# Designing a minibinder against YciE

The target is YciE, a ferritin-like metal-binding protein from Rhodobacterales. The site is a largely helical surface where alanines lie among bulky hydrophobic side chains, with lysines and an arginine around the edges. A binder has to cover this uneven, greasy face while accommodating the charges beside it.

Target sequence: MKTTEDIFLAWLRDAHAAEKQALSLLSTQVEHLVHYSELRARIDQHIAETEEQVRALDGLLESYDTDSSAIKDVTGRMMAFAQGIGGAGAVDEVVKGSIFSYAFEQMEIASYKALIAVARRLNDPRAVEVLEAILRQEEAMAQWLAENLEAVTNEYLLRNESGEEAKR

The starting design is a 68-residue minibinder with two helices joined by an acidic loop.

Starting sequence: MSLDELFKQMAQRFGSFMDPVDFLLEEADDDDDDDDDDEEFKRALEEAKAAMRAAFRLFLELFKQQQQ

Co-folded model of the target and the binder:
């Protein structure tokens, strides 16, 4: 029988895995960036935020004492995801990479909204507080990307028209 | 891994999210308890569901652009 708590824990594990995937995505992006220093700085900031989020999610999973650490499965999935990002060229081009990151953040935002709703249903105010802090960081990153995409796109177009390296 | 495989992983996330959300919404509707907690819960889940759909539409658009 599925319980609300079973769904919550499964979604927590999924969020943990997604944050590890986010780290791989963000790290690949920052390694590619040469001419987009404000974007690079914001991504560096979000990498640090995402590392904190992984630790916070570890703490929540441990508090439920499920012994369902996803560490073994995460390692294999991390390798496959990183190879997929590189092989697909998802972040080779700065504008496409930024839009991909934005879409990824939006999926995370949706996930955290659902997690918070369930945490409240379970009457777990500590989990709510932790998850709301994470949600605010994801929303801030998504908002920053949305507000700065025009500037990134304009720089790309200017560099491309002048024959300079534009993709990174 | 191909672009199709990356998109497939995102589609799996979408599906793995949507089924449990729909289950929880259906259970909340079957409960004839009409207190504020149930209304808030349902509203929050519907908001999250809408957000997930919007996010997945962005992935669909990116996939279409790569096909161009």
């Amino acid at each position: 029988m599925k319980t609300t708590e079973d769904i919550f824990l499964a979604w927590l594990r999924d969020a943990h895995a997604a944050e590890k995937q986010a780290l791989s995505l963000l790290s690949t992006q920052v390694e590619h960036l040469v001419h987009y220093s404000e974007l690079r700085a914001r991504i560096d900031q979000h990498i640090a935020e995402t590392e904190e989020q992984v630790r916070a999610l570890d703490g929540l999973l441990e508090s439920y004492d499920t012994d369902s650490s996803a560490i073994k499965d995460v390692t294999g999935r991390m390798m496959a995801f990183a190879q997929g990002i590189g092989g697909a060229g998802a972040v080779d081009e700065v504008v496409k990479g930024s839009i991909f990151s934005y879409a990824f953040e939006q999926m995370e935002i949706a996930s955290y909204k659902a997690l918070i709703a369930v945490a409240r249903r379970l009457n777990d105010p500590r989990a709510v507080e932790v998850l709301e802090a994470i949600l605010r960081q994801e929303e801030a990153m998504a908002q920053w990307l949305a507000e700065n995409l025009e500037a990134v796109t304009n720089e790309y177009l200017l560099r491309n028209e002048s024959g300079e390296e534009a993709k990174r | 891994m191909s672009l199709d495989e990356l998109f497939k992983q995102m589609a799996q996330r979408f599906g793995s999210f949507m089924d449990p959300v729909d289950f929880l919404l259906e259970e909340a509707d079957d409960d004839d308890d009409d207190d504020d907690d149930d209304e808030e819960f349902k509203r929050a889940l519907e908001e999250a569901k809408a957000a997930m759909r919007a996010a997945f539409r962005l992935f669909l658009e990116l996939f279409k652009q790569q096909q161009q």

All structures and binding outcomes here come from computation, and none has been measured. Each step makes one or more changes to the binder and is compared with the running best, initially the starting design.

## 1. Position 66

The first step changes glutamine 66 to glutamate, late in the second helix, where it grazes the target's Lys96.

Predicted binding is essentially unchanged, so the starting design stays. Glu66 forms a salt bridge with Lys96, but the binder's Glu47 loses its bridge to the target's Lys113, and the two may cancel.

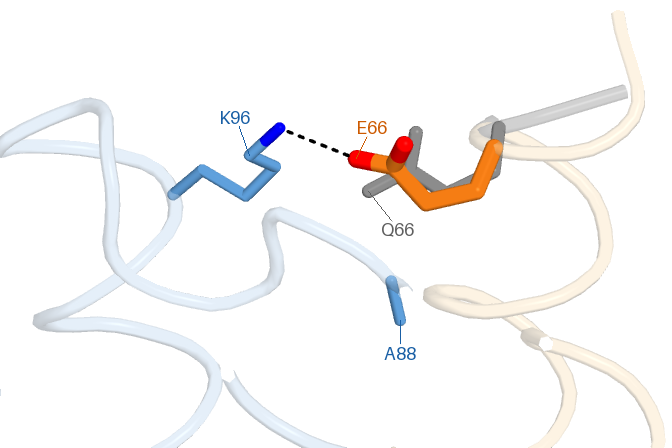
Glutamine 66 to glutamate near the target's Ala88 and Lys96, with the old side chain gray, the new one orange and target residues blue. Only one of the repeated predictions is pictured each time, with dashes for its possible hydrogen bonds; the description keeps to bonds found in a majority of the models.

## 2. Positions 17 and 45

This step changes phenylalanine 17 to tyrosine and leucine 45 to histidine. Phe17, in the first helix, rests on the target's Trp11, Ala110 and Ala114; Leu45, in the second, also meets Ala114.

The variant is predicted to bind far more weakly and is dropped. No reliable complex emerges. Both changes bring polar atoms to a hydrophobic patch, a plausible cost, though either could be responsible.

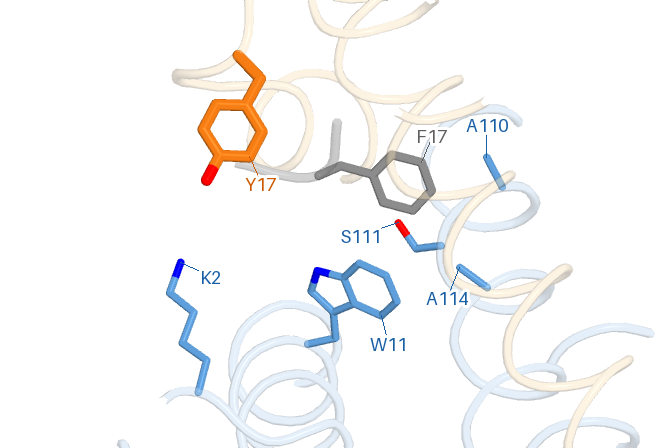
Phenylalanine 17 to tyrosine, overlaid on the earlier pose, with the target's Lys2, Trp11, Ala110, Ser111 and Ala114.

## 3. Position 20

Next is proline 20 to aspartate. The proline lies in the first helix against the target's Ile7 and Trp11.

This is predicted to strengthen binding and becomes the running best. Asp20 keeps both contacts, adding a salt bridge to the target's Lys2 and a hydrogen bond to Trp11. One carboxylate serving two polar partners probably outweighs the packing lost elsewhere.

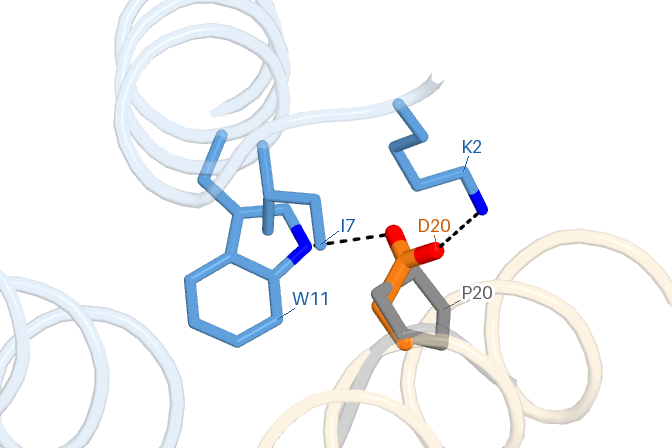
Proline 20 to aspartate beside the target's Lys2, Ile7 and Trp11.

## 4. Positions 31, 45, 52 and 63

The changes are aspartate 31 to glutamate, leucine 45 to tyrosine, methionine 52 to phenylalanine and phenylalanine 63 to glutamine. Asp31, in the loop, has no regular partner. Leu45 skims the target's Ala114 and Ala117, Met52 lies on Met107 and Ala110, and Phe63 meets Phe100.

The predicted effect is strongly negative, and the set is discarded. The binder cannot be placed with confidence. Two new rings may crowd the alanine-rich face, while Gln63 gives up an aromatic contact.

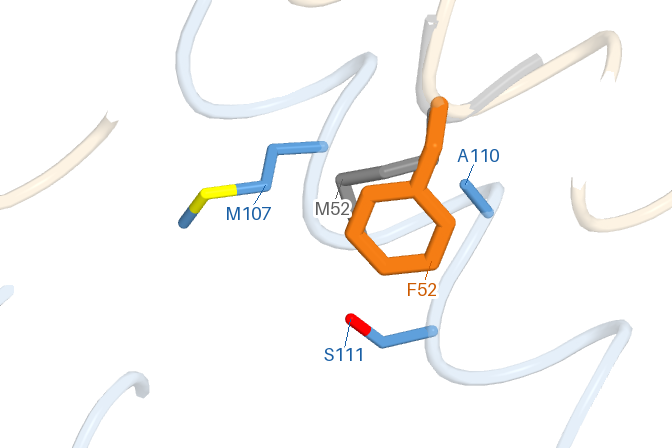
Methionine 52 to phenylalanine near the target's Met107, Ala110 and Ser111.

## 5. Positions 38, 41, 47 and 58

The second helix takes aspartate 38 to glutamate, phenylalanine 41 to glutamate, glutamate 47 to tyrosine and leucine 58 to tyrosine. Asp38 and Glu47 pair with the target's Arg121 and Lys113, respectively. Phe41 covers Ala117, Val118 and Arg121, and Leu58 touches Tyr102 and Ala103.

Together they are expected to reduce affinity greatly and are not kept. Again no dependable pose results. Placing a charge over Ala117 and Val118 and removing the partner of Lys113 are both possible causes.

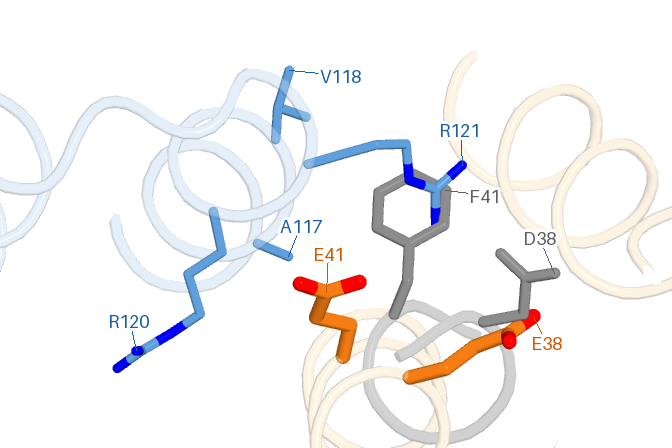
Phenylalanine 41 to glutamate and aspartate 38 to glutamate, with the target's Ala117, Val118, Arg120 and Arg121.

## 6. Positions 24 and 38

Here the changes are leucine 24 to methionine and aspartate 38 to phenylalanine. Leu24 contacts the target's Thr4, Ile7 and Trp11, while Asp38 bridges to Arg121.

The pair is far inferior by the score, so the running best stands. Met24 trades Thr4 for Val118, and Phe38 only brushes Arg121. Depriving that arginine of a polar partner may be costly, though the methionine could contribute.

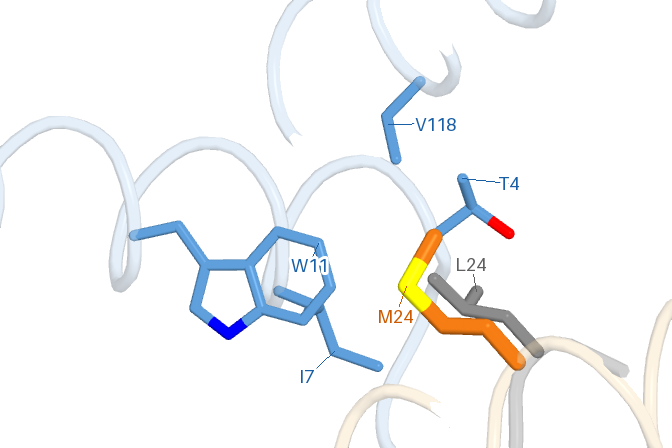
Leucine 24 to methionine among the target's Thr4, Ile7, Trp11 and Val118.

## 7. Positions 3, 6, 41 and 62

This step combines leucine 3 to alanine, leucine 6 to serine, phenylalanine 41 to leucine and leucine 62 to tyrosine. On the target, Leu3 grazes Ala88, Leu6 meets Gly84, Phe41 covers Ala117, Val118 and Arg121, and Leu62 sits on Ile99 and Phe100.

The predicted effect is neutral, and nothing is carried forward. Ala3 loses touch with the target, Ser6 keeps Gly84, Leu41 gives up Val118, and Tyr62 adds Lys96. Gains and losses may offset each other.

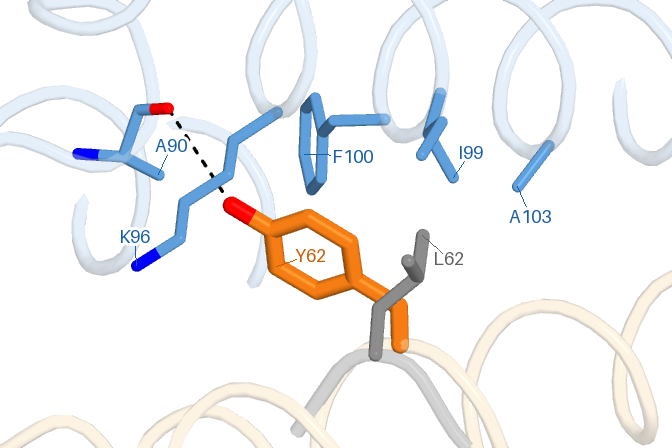
Leucine 62 to tyrosine with the target's Ala90, Lys96, Ile99, Phe100 and Ala103.

## 8. Positions 20 and 41

The changes are aspartate 20 to leucine and phenylalanine 41 to tyrosine. Asp20 bonds to the target's Lys2 and Trp11 and touches Ile7; Phe41 lies over Ala117, Val118 and Arg121.

This variant is predicted to bind more weakly and is set aside. Tyr41 keeps the same neighbors, whereas Leu20 retains the packing but neither polar bond. That points toward position 20 without clearing the tyrosine.

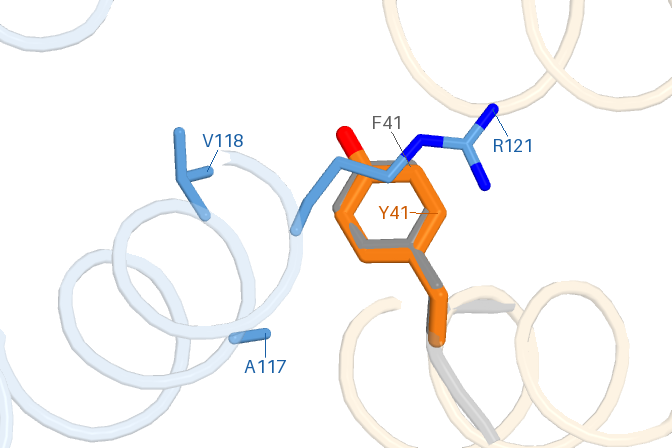
Phenylalanine 41 to tyrosine against the target's Ala117, Val118 and Arg121.

## 9. Positions 38 and 51

This step changes aspartate 38 to asparagine and alanine 51 to isoleucine. Asp38 pairs with the target's Arg121, and Ala51, midway along the second helix, touches only Ala110.

The pair is expected to enhance affinity and becomes the running best. Asn38 holds Arg121 through a hydrogen bond, and Ile51 spreads across the target's Gln106, Ala110 and Lys113. The isoleucine may fill spare room while the amide preserves a polar link, but neither is tested alone.

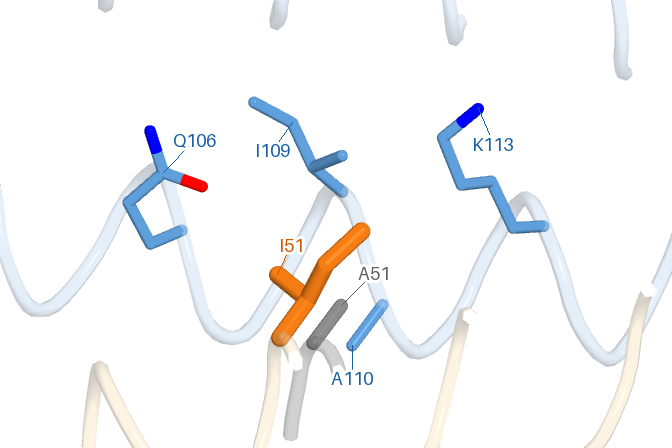
Alanine 51 to isoleucine with the target's Gln106, Ile109, Ala110 and Lys113.

## 10. Position 58

The change is leucine 58 to glutamine, where the leucine touches the target's Ile99, Tyr102 and Ala103.

The variant is comparable by the score and is not adopted. Gln58 keeps only Ala103, suggesting that the other contacts contribute little.

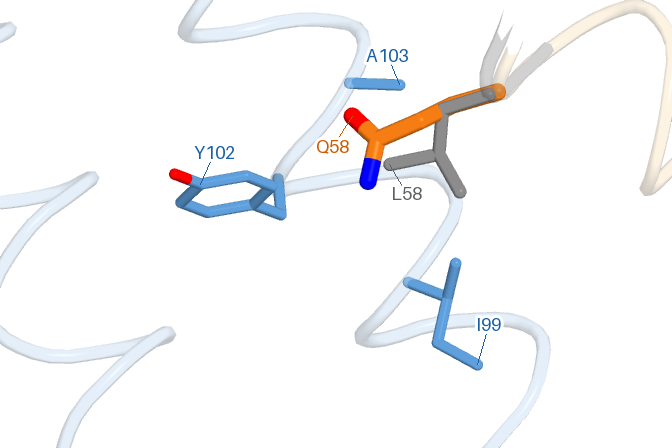
Leucine 58 to glutamine near the target's Ile99, Tyr102 and Ala103.

## 11. Position 36

This step changes aspartate 36 to glutamate, early in the second helix, where it has no lasting contact with the target.

Predicted affinity holds steady, and the running best stays. Glu36 keeps the charge and likewise finds no partner.

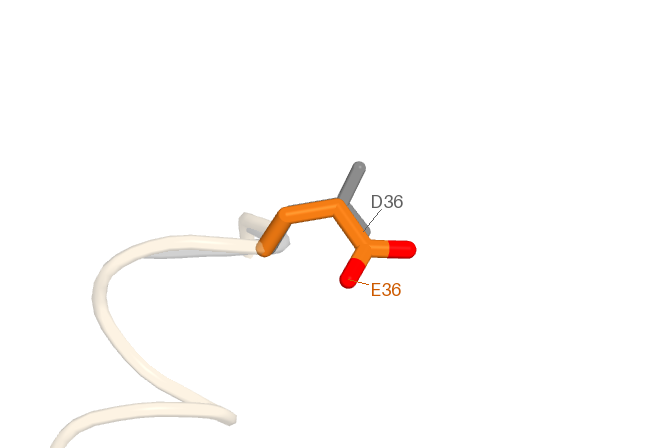
Aspartate 36 to glutamate, with no target residue close enough to draw.

## 12. Position 7

Next is phenylalanine 7 to tyrosine, at a first-helix position that does not consistently reach the target.

The predicted effect is negligible, so Phe7 remains. Tyr7 also stays clear of the target, leaving its hydroxyl little to offer the interface.

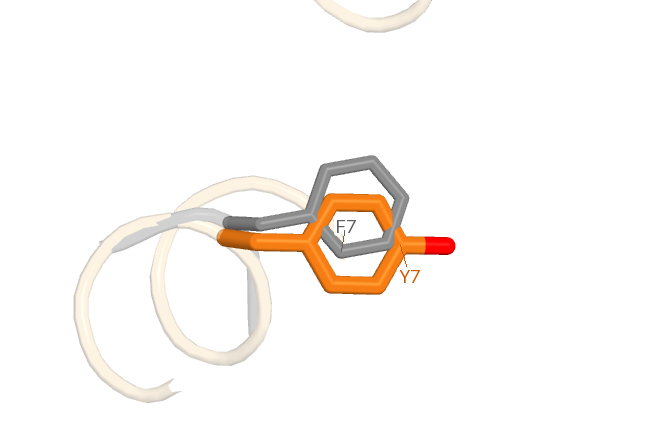
Phenylalanine 7 to tyrosine, with no target residue near enough to show.

## 13. Positions 41 and 45

The changes are phenylalanine 41 to isoleucine and leucine 45 to arginine. Phe41 covers the target's Ala117, Val118 and Arg121, and Leu45 rests on Ala114.

They are predicted to weaken binding sharply and are dropped. No trustworthy complex is obtained. Leucine was tolerated at 41 in step 7, whereas histidine, tyrosine and arginine at 45 all accompany a lost pose. Position 45 probably suits a compact nonpolar residue, although it is never changed alone.

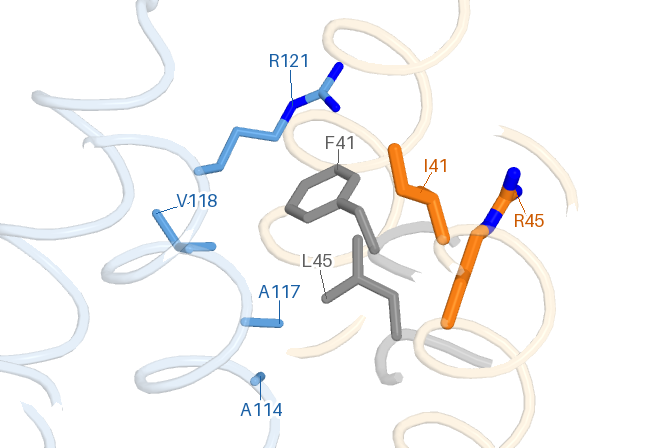
Phenylalanine 41 to isoleucine and leucine 45 to arginine, overlaid on the earlier pose, with the target's Ala114, Ala117, Val118 and Arg121.

## 14. Position 3

This step changes leucine 3 to lysine at the start of the first helix, in light contact with the target's Ala88.

The variant is predicted to bind about as tightly and is not kept. Lys3 lies against Ala88 without forming a salt bridge. This edge position is probably exposed enough to tolerate charge.

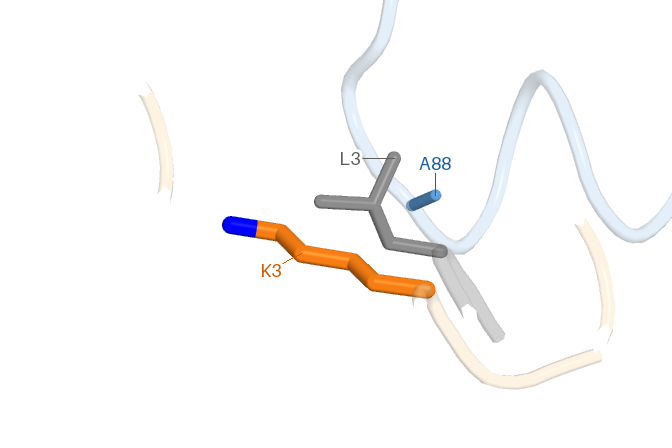
Leucine 3 to lysine beside the target's Ala88.

## 15. Positions 2, 3, 10 and 39

The changes are serine 2 to threonine, leucine 3 to phenylalanine, methionine 10 to leucine and glutamate 39 to leucine. Ser2 and Leu3 skim the target's Ala88, Met10 meets Met107, and Glu39 has no regular partner.

The result is predicted to bind more tightly and becomes the running best. Phe3 reaches the target's Ala90, and Leu10 touches Phe100 as well as Met107. Thr2 still skims Ala88, and Leu39 stays off the interface. Fuller hydrophobic packing is a likely reason, but no single change can be credited.

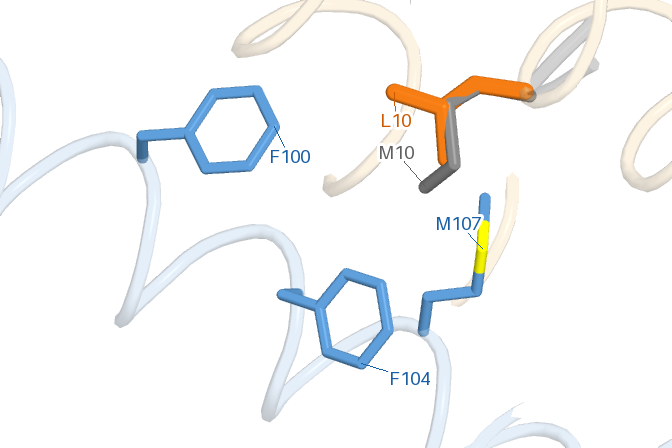
Methionine 10 to leucine with the target's Phe100, Phe104 and Met107.

## 16. Positions 13, 17, 20 and 31

This step brings arginine 13 to phenylalanine, phenylalanine 17 to isoleucine, aspartate 20 to tyrosine and aspartate 31 to tyrosine. In the running best, Arg13, Asp20 and Asp31 form salt bridges with the target's Glu108, Lys2 and Arg121, respectively. Phe17 spans Trp11, Ala110, Ser111 and Ala114.

The predicted effect is heavily negative, and the set is discarded. All three bridges vanish, and Ile17 keeps only Trp11. Phe13 and Tyr20 find new packing, and Tyr20 hydrogen bonds to the target's Asp14, but these apparently cannot compensate.

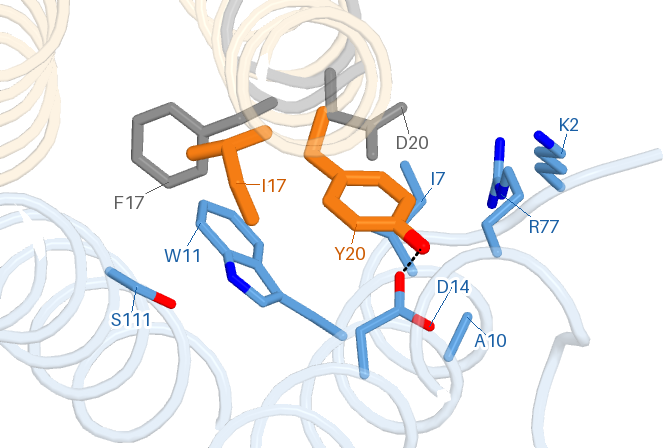
Aspartate 20 to tyrosine and phenylalanine 17 to isoleucine, with the target's Lys2, Ile7, Ala10, Trp11, Asp14, Arg77 and Ser111.

## 17. Positions 6, 9, 17 and 23

The first helix takes leucine 6 to isoleucine, glutamine 9 to tryptophan, phenylalanine 17 to isoleucine and phenylalanine 23 to glutamine. On the target, Leu6 contacts Ile85, Ala88 and Phe100, and Gln9 grazes Gln21 and Phe81. Phe17 spans Trp11, Ala110, Ser111 and Ala114, while Phe23 lies on Lys2 and Ile7.

The variant is inferior by the score and is not adopted. Ile6 shifts toward the target's Phe81 and Gly84, Trp9 settles on Gln21 and Phe81, and Gln23 trades its packing for a hydrogen bond to the Lys2 backbone. Ile17 again touches only Trp11, suggesting that it lacks the reach of phenylalanine.

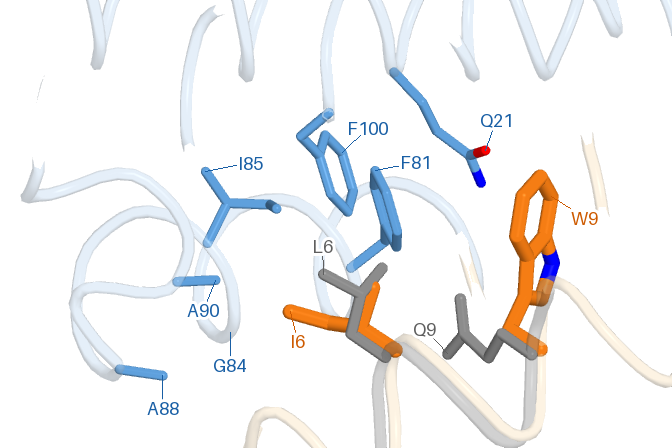
Leucine 6 to isoleucine and glutamine 9 to tryptophan, with the target's Gln21, Phe81, Gly84, Ile85, Ala88, Ala90 and Phe100.

## 18. Position 48

The change is alanine 48 to phenylalanine, where the second helix lies against the target's Ala110 and Ala114.

It is expected to reduce affinity severely and is not kept. Phe48 adds the target's Trp11 and Ser111, but the pose shifts: the binder's Phe3 leaves Ala90, and Leu6 loses Ile85 and Phe100. The ring probably wedges into a space suited to a methyl group.

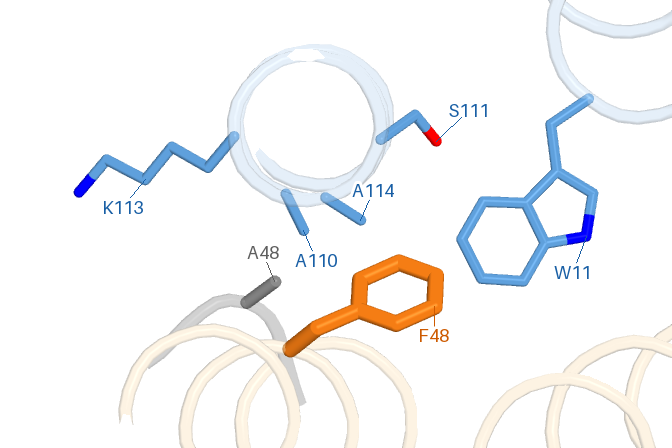
Alanine 48 to phenylalanine among the target's Trp11, Ala110, Ser111, Lys113 and Ala114.

## The best design

The overall best comes from step 15 and includes the changes from steps 3 and 9. Its interface is confidently modelled, and it is predicted to bind far more tightly than the starting design.

Final sequence: MTFDELFKQLAQRFGSFMDDVDFLLEEADDDDDDDDDNLEFKRALEEAKAIMRAAFRLFLELFKQQQQ

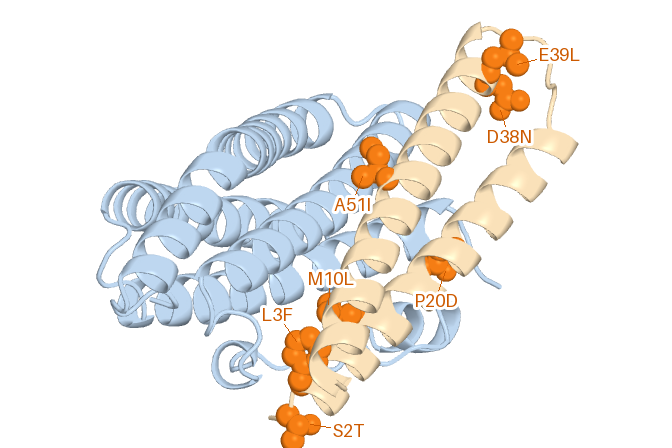
The whole final complex, with the target pale blue, the binder pale orange and side chains that differ from the start as orange spheres.

## What the target wants

The predictions favor a hydrophobic core matched in size to the surface. The binder's Phe17 links the target's Trp11 to Ala110 and Ala114, while Leu10 and Phe59 cover Phe100 and Met107. Along the second helix, they favor a hydrophobe at 41, leucine at 45, alanine at 48 and methionine at 52, with room for isoleucine at 51.

At the edges, they favor polar partners: aspartate at 20 for the target's Lys2 and Trp11, and asparagine or aspartate at 38 for Arg121. The best design also pairs its Arg13, Asp31 and Glu47 with the target's Glu108, Arg121 and Lys113, respectively. Binder positions 3, 7, 36, 58 and 66 accept the single changes tried with little predicted effect.

The predictions argue against a bulky ring at 48, polar or aromatic replacements at 45, losing phenylalanine at 17, and swapping the edge charges for large hydrophobes. Of these warnings, only the first rests on a change made alone.